# Varying a minibinder against a Ferroplasmaceae protein

The target was a cobalamin adenosyltransferase-like domain-containing protein from Ferroplasmaceae.

Target sequence: MEDDVSGEYCELLDKNLPLDHEFFLYDSQIKIVQSFLGLAISEARNVEKIRQMLDILDTLNQNLYDSETVIPDQERKALRRETKEWVDIDQKMDGGDKYTAYLILAAANLRIALAYLGSLRKSPEFSEHITDYALEYMQKLINMINNEAIGNVLL

Starting minibinder sequence: SLSPEKQAELAELLEKLEKALPFYQPKYDLIVEDFKADAAKAAAAGDDAKATFSEEAAWRFFLSENQNFGDLLQKIRDVLQ

In silico complex, binder last:
């Protein structure tokens, strides 16, 4: 009895959901991504680009709440220039440092967050909130993070 | 004339450059495309000050976004002095 109503408030839907709901798994993954990007900033390397990644992530998360909240044109151009990498990222961990490791972890956890969004989008409650725009640009952000890590390992 | 130590350092740096070029060349090419598109857009809007593509500006912007590549080039220059 006492544990069956210990849900958590979901601001997106304006109601309580069970503690194990995929929305809270998504939200936790976003926080983990932010934490790894924060650790990357602490390495004092290319800090402005990592802050740009954090701003893009925040904007994409806010797009779930308001579809008119979109990435500014300057950041959208930066994302478009991040082509899908042609180098197998799994082979990069051997030569990397902490900065590289934090970026790879951030990208991997963002991929998990994106998978949760894909799953949530299948439900009628979430489908109107999770747009093709958010899914597309979260993938491009994953590419941006991975490409920064790859460039660091190559040099 | 380079000392044996500087010759070895240069060889290592050039090997890194050779391996990194295929990764960085497409990034530069896309920046050039963006700068050319911006110049064309400015020309269409009558903004003559921004209507000219500058390869030097695109190169400087590329290096500002890829500082570790610029650092490699600087190390090569330093060895050659």
């Amino acid at each position: 009895m006492e544990d069956d109503v210990s849900g958590e408030y979901c601001e997106l839907l304006d109601k309580n959901l069970p503690l194990d709901h995929e929305f809270f798994l998504y939200d936790s993954q976003i926080k983990i991504v932010q934490s790894f990007l924060g650790l990357a900033i602490s390495e004092a390397r290319n800090v402005e680009k990592i802050r740009q990644m954090l701003d893009i992530l925040d904007t994409l998360n806010q797009n779930l709440y308001d579809s008119e909240t979109v990435i500014p044109d300057q950041e959208r151009k930066a994302l478009r220039r991040e082509t899908k990498e042609w180098v197998d990222i799994d082979q990069k961990m051997d030569g990397g440092d902490k900065y590289t490791a934090y970026l790879i972890l951030a990208a991997a956890n963002l991929r998990i967050a994106l998978a949760y969004l894909g799953s949530l989008r299948k439900s009628p409650e979430f489908s109107e909130h999770i747009t093709d725009y958010a899914l597309e640009y979260m993938q491009k952000l994953i590419n941006m993070i991975n490409n920064e890590a790859i460039g660091n390992v190559l040099l | 004339s380079l000392s044996p130590e500087k010759q070895a350092e240069l060889a290592e740096l050039l090997e890194k450059l050779e391996k990194a070029l295929p990764f960085y060349q497409p990034k530069y090419d896309l920046i050039v495309e963006d700068f050319k598109a911006d110049a064309a857009k400015a020309a269409a809007a009558g903004d003559d000050a921004k209507a000219t593509f500058s390869e030097e500006a695109a190169w400087r912007f590329f290096l500002s976004e890829n500082q570790n590549f610029g650092d490699l080039l600087q190390k090569i220059r330093d060895v050659l002095q």

Every structure and binding outcome here came from a prediction, not a measurement.

## 1. D to Q at position 38

With D to Q at position 38, binding was expected to stay level with the baseline, the best design so far. In the binder's first helix, D38 had formed a salt bridge with target K77. Neutral glutamine made no steady contact, and binder D34 also lost its bridge to target R81. The contacts did not explain why these losses cost so little. The starting design remained the baseline.

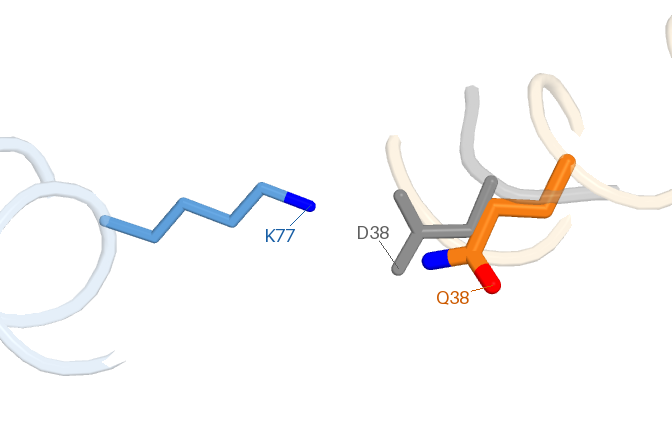
D to Q at position 38, with the old side chain in gray, the new one in orange and target K77 in blue. Here and below, any dashes link polar atoms that lie close in one sampled model; the text counts only contacts that most of the models share.

## 2. D to F at position 34

Predicted binding deteriorated after D to F at position 34. Binder D34, in the first helix, had paired its negative charge with target R80 and R81, whereas the phenylalanine variant could not be placed with confidence. A bulky, uncharged ring cannot form salt bridges, which probably accounted for the decline. The mutation was dropped.

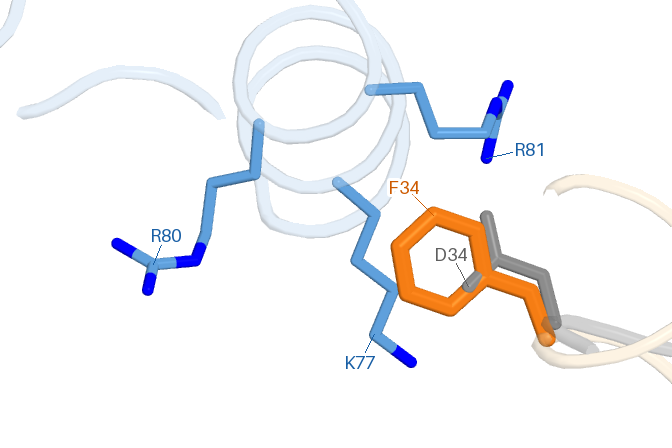
D to F at position 34, beside target K77, R80 and R81.

## 3. K to V at position 16

Relative to the baseline, K to V at position 16 made the modelled interaction far weaker. Binder K16 had only grazed target L155, and the variant had no reliable bound arrangement. So light a contact did not explain so large a loss. Valine branches close to the backbone and suits helices less well than lysine, so it may have unsettled the first helix. K16 stayed.

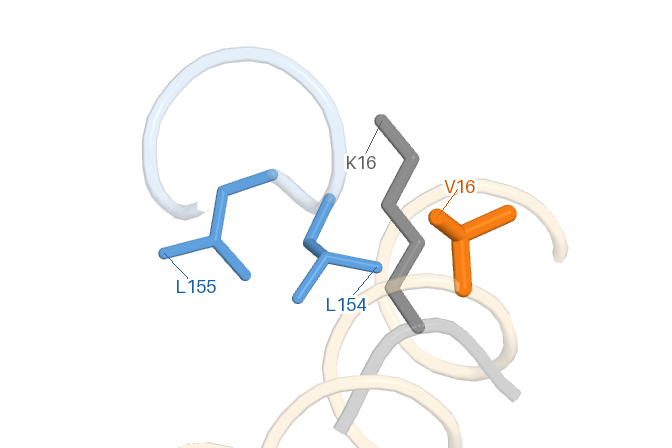
K to V at position 16, overlaid on the baseline's pose, with target L154 and L155.

## 4. D to E at position 38

Introducing D to E at position 38 left the predicted affinity about the same. Glutamate carries aspartate's charge on a longer side chain, and it preserved the salt bridge with target K77. Binder E65 also gained a backbone hydrogen bond to target K49. With glutamine tolerated too, position 38 appeared undemanding about both charge and reach. The baseline did not change.

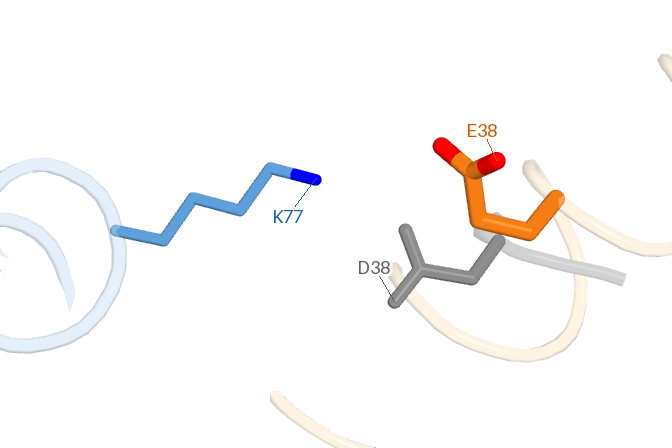
D to E at position 38, next to target K77.

## 5. A to D at position 44

Put simply, the binder with A to D at position 44 was predicted to stick about as tightly as before. Neither residue made lasting contact with the target from this part of the first helix, so the added charge presumably had nothing to pair with across the interface. The mutation was not carried forward.

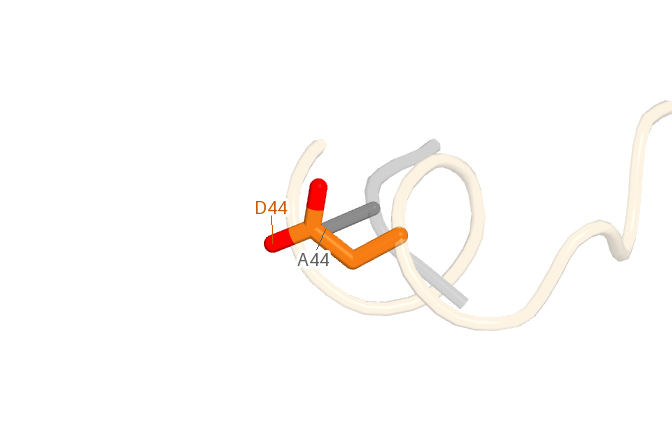
A to D at position 44, with no target residue close enough to draw.

## 6. P to N at position 22

The computed outcome for P to N at position 22 was a large loss. Binder P22, in the first helix, had only brushed target W86, and the variant's placement on the target was uncertain. That contact offered little explanation. Proline restricts the backbone and can bend a helix, so it may have helped position the neighboring binder residues F23 and Y24. The baseline kept its proline.

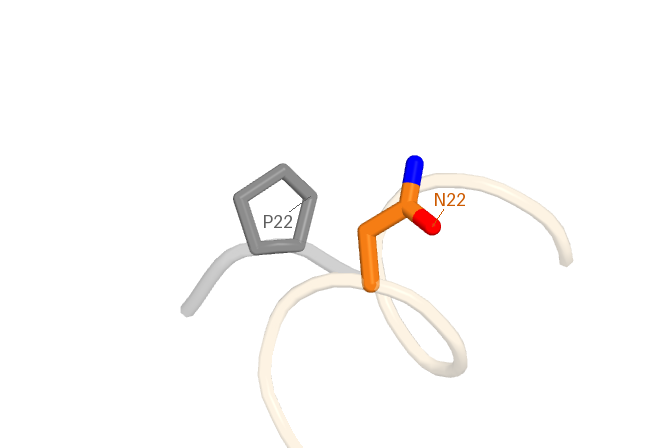
P to N at position 22, overlaid on the baseline's pose, with no target residue near enough to show.

## 7. D to W at position 34

With D to W at position 34, binding was expected to decrease relative to the baseline. The mutation removed the aspartate that bridged to target R80 and R81, and no trustworthy pose emerged. Tryptophan and phenylalanine had now fared alike, suggesting that these arginines preferred a small acidic partner, although neither variant separated lost charge from added bulk. D34 was retained.

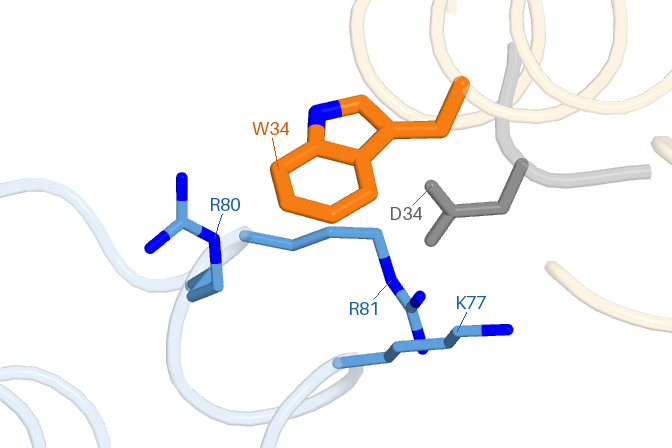
D to W at position 34, beside target K77, R80 and R81.

## 8. K to A at position 41

Predicted binding remained comparable after K to A at position 41. The binder's lysine had no stable contact with the target, and neither did its replacement. Alanine sits comfortably in helices, so the first helix probably absorbed the change with little disturbance. The baseline stayed as it was.

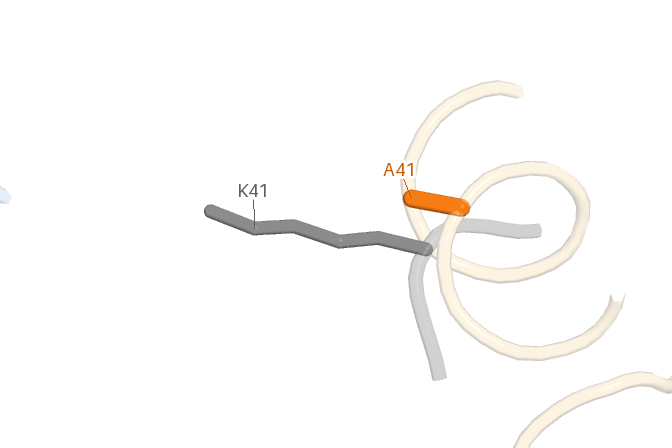
K to A at position 41, with no target residue within drawing distance.

## 9. E to Y at position 65

Compared with the baseline, E to Y at position 65 made the computed interaction weaker. From the binder's second helix, E65 had formed a salt bridge with target R81. The tyrosine variant could not be positioned reliably. As at position 34, trading an acid for an aromatic ring likely deprived the arginine of a complementary charge, and the mutation was set aside.

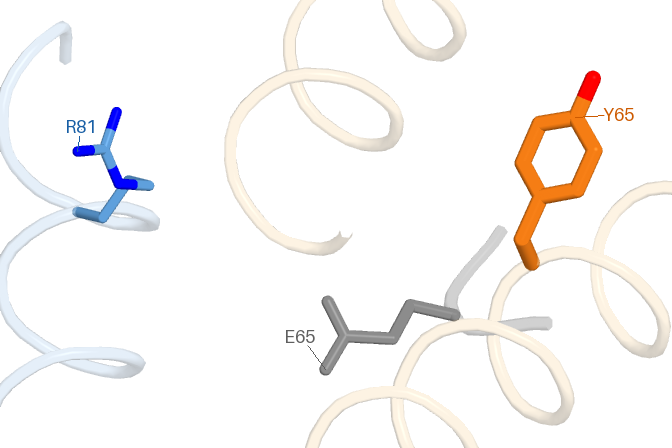
E to Y at position 65, next to target R81.

## 10. Y to R at position 24

Introducing Y to R at position 24 sharply lowered the predicted affinity. Binder Y24, in the first helix, had rested against target L155, while the arginine variant gave no dependable picture of the complex. A flat ring offers leucine a broad nonpolar surface, and a flexible, charged side chain was plausibly a poor substitute. Y24 remained.

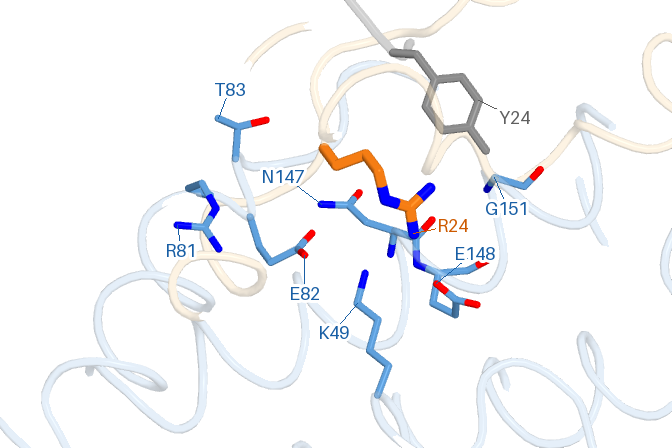
Y to R at position 24, overlaid on the baseline's pose, with target K49, R81, E82, T83, N147, E148 and G151.

## 11. I to V at position 31

In short, I to V at position 31 was predicted to make the binder stick more tightly. Valine is one carbon smaller than isoleucine, and both lay against target R81 from the first helix. Elsewhere, binder E65 gained a backbone hydrogen bond to target K49 and binder N68 settled against target G151, while binder F23 lost contact with target I150, G151 and L154.

The smaller side chain may have let the binder seat itself differently, though this mix of gains and losses did not clearly explain the result. The V31 variant became the baseline.

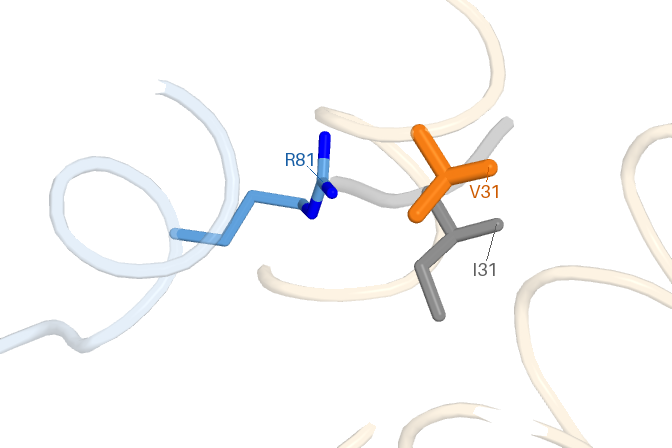
I to V at position 31, beside target R81.

## 12. Q to P at position 67

The predicted result of Q to P at position 67 was a gain in binding. In the binder's third helix, glutamine had scarcely reached target N46, whereas proline nestled against it. Binder F23 regained its contacts with target I150, G151 and L154, while the recently acquired contacts of binder E65 with target K49 and binder N68 with target G151 disappeared.

Proline often disrupts helices, but it can fit near the start of one, as it was here. Its rigid ring may have steadied the backbone while offering the target's loop a compact surface. P67 joined V31 in the baseline.

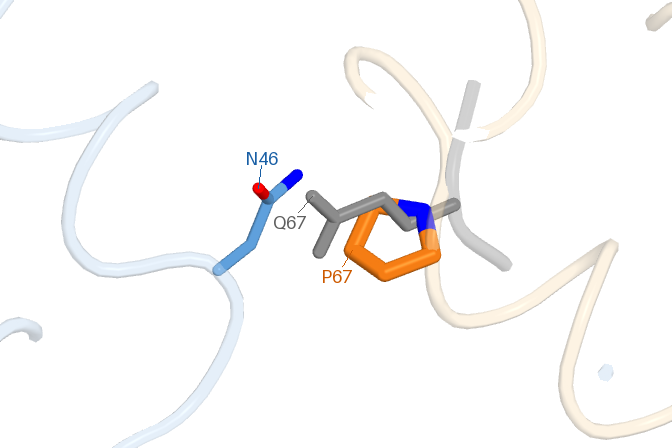
Q to P at position 67, next to target N46.

## 13. F to I at position 23

With F to I at position 23, binding was expected to fall far below the baseline. The binder's phenylalanine had reached from the first helix across target W86, N147, I150, G151 and L154, but isoleucine touched only W86. Binder D34 and D38 lost their respective salt bridges to target R80 and K77, and binder P67 left target N46.

New contacts did not compensate: binder Y24 met target W86, and binder N68 hydrogen-bonded to target E148 and lay against G151. The broad ring apparently anchored the interface in a way that a smaller hydrophobic side chain could not. F23 was kept.

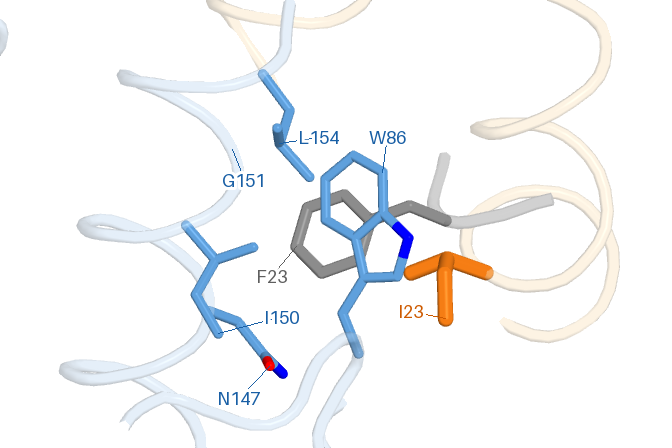
F to I at position 23, among target W86, N147, I150, G151 and L154.

## 14. E to K at position 33

Modelled binding worsened after E to K at position 33. In the baseline, this first-helix glutamate formed a salt bridge with target R80. Lysine found no steady partner, and neighboring binder D34 lost its own bridge to R80. Placing a positive charge near the arginine probably disrupted the acidic patch that held it. The mutation was discarded.

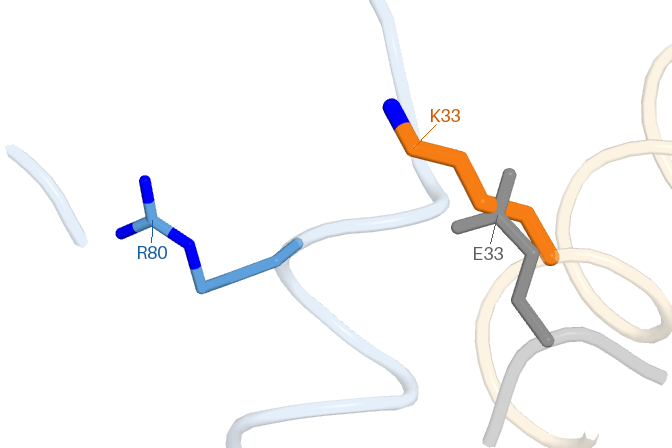
E to K at position 33, beside target R80.

## 15. L to H at position 72

Relative to the baseline, L to H at position 72 made the predicted interaction stronger. Like leucine, histidine pressed against target L155 from the third helix. Binder A20 now also met target L154 and L155, and binder Y24 gained a hydrogen bond to the backbone of target G151, although binder N68 lost contact with L155.

The flat histidine ring may have let the end of the target chain fit more snugly between the binder's first and third helices. H72 was carried forward with V31 and P67.

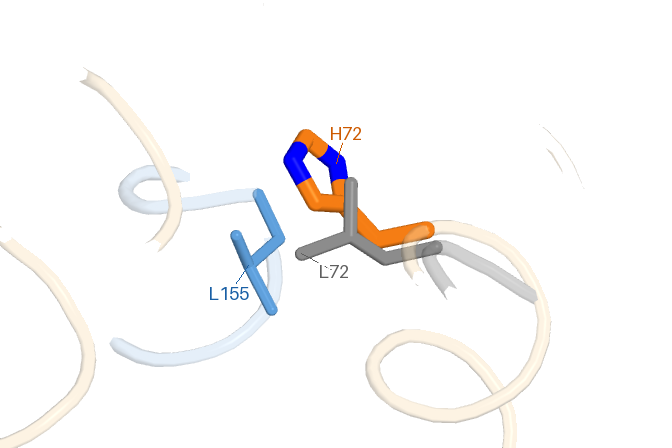
L to H at position 72, next to target L155.

## 16. K to Y at position 27

Introducing K to Y at position 27 greatly lowered the computed affinity. From the first helix, binder K27 had formed a salt bridge with target E82 and hydrogen bonds to target N147 and the backbone of R81. Tyrosine instead leaned on R81 and hydrogen-bonded to the backbone of target K77.

Binder F23 picked up packing and a backbone hydrogen bond with target R81, and binder F61 met target K77. However, binder L30 and V31 came away from R81, and binder Y24 lost its hydrogen bond to target G151. Lysine's slender chain and charged tip seemed to suit a polar site that the ring could not occupy in the same way. K27 stayed.

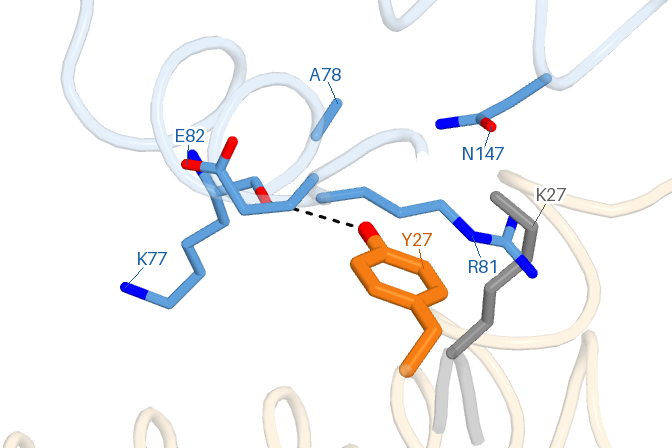
K to Y at position 27, among target K77, A78, R81, E82 and N147.

## The final design and what the target wants

The best design combined I to V at position 31, Q to P at position 67 and L to H at position 72. It was predicted to bind far better than the start, and its interface was modelled with confidence.

Final sequence: SLSPEKQAELAELLEKLEKALPFYQPKYDLVVEDFKADAAKAAAAGDDAKATFSEEAAWRFFLSENPNFGDHLQKIRDVLQ

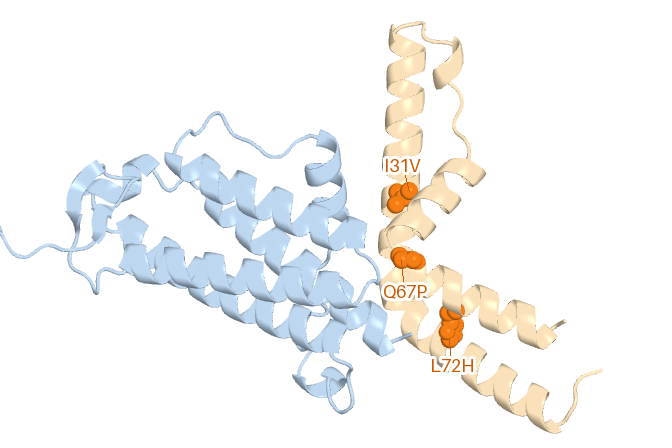
The final complex, with the target in pale blue, the binder in pale orange and the side chains that differ from the start as orange spheres.

The predictions favored acidic residues at binder positions 33, 34 and 65, facing target R80 and R81, and a lysine at 27 to pair with target E82. Binder L30 and V31 added nonpolar packing against R81, with valine preferred over isoleucine at 31.

Around the end of the target chain, they favored rings: binder F23 across the surface from target N147 to L154, and binder Y24 and H72 against target L155. Proline was preferred at binder position 67, beside target N46, while positions 38, 41 and 44 tolerated the substitutions tried.

The predictions argued against aromatic replacements for the binder's acids at 34 and 65, a reversed charge at 33, tyrosine at 27 and losing the rings at 23 or 24. They also favored keeping binder K16 and P22, whose replacements were costly despite their light contact with the target.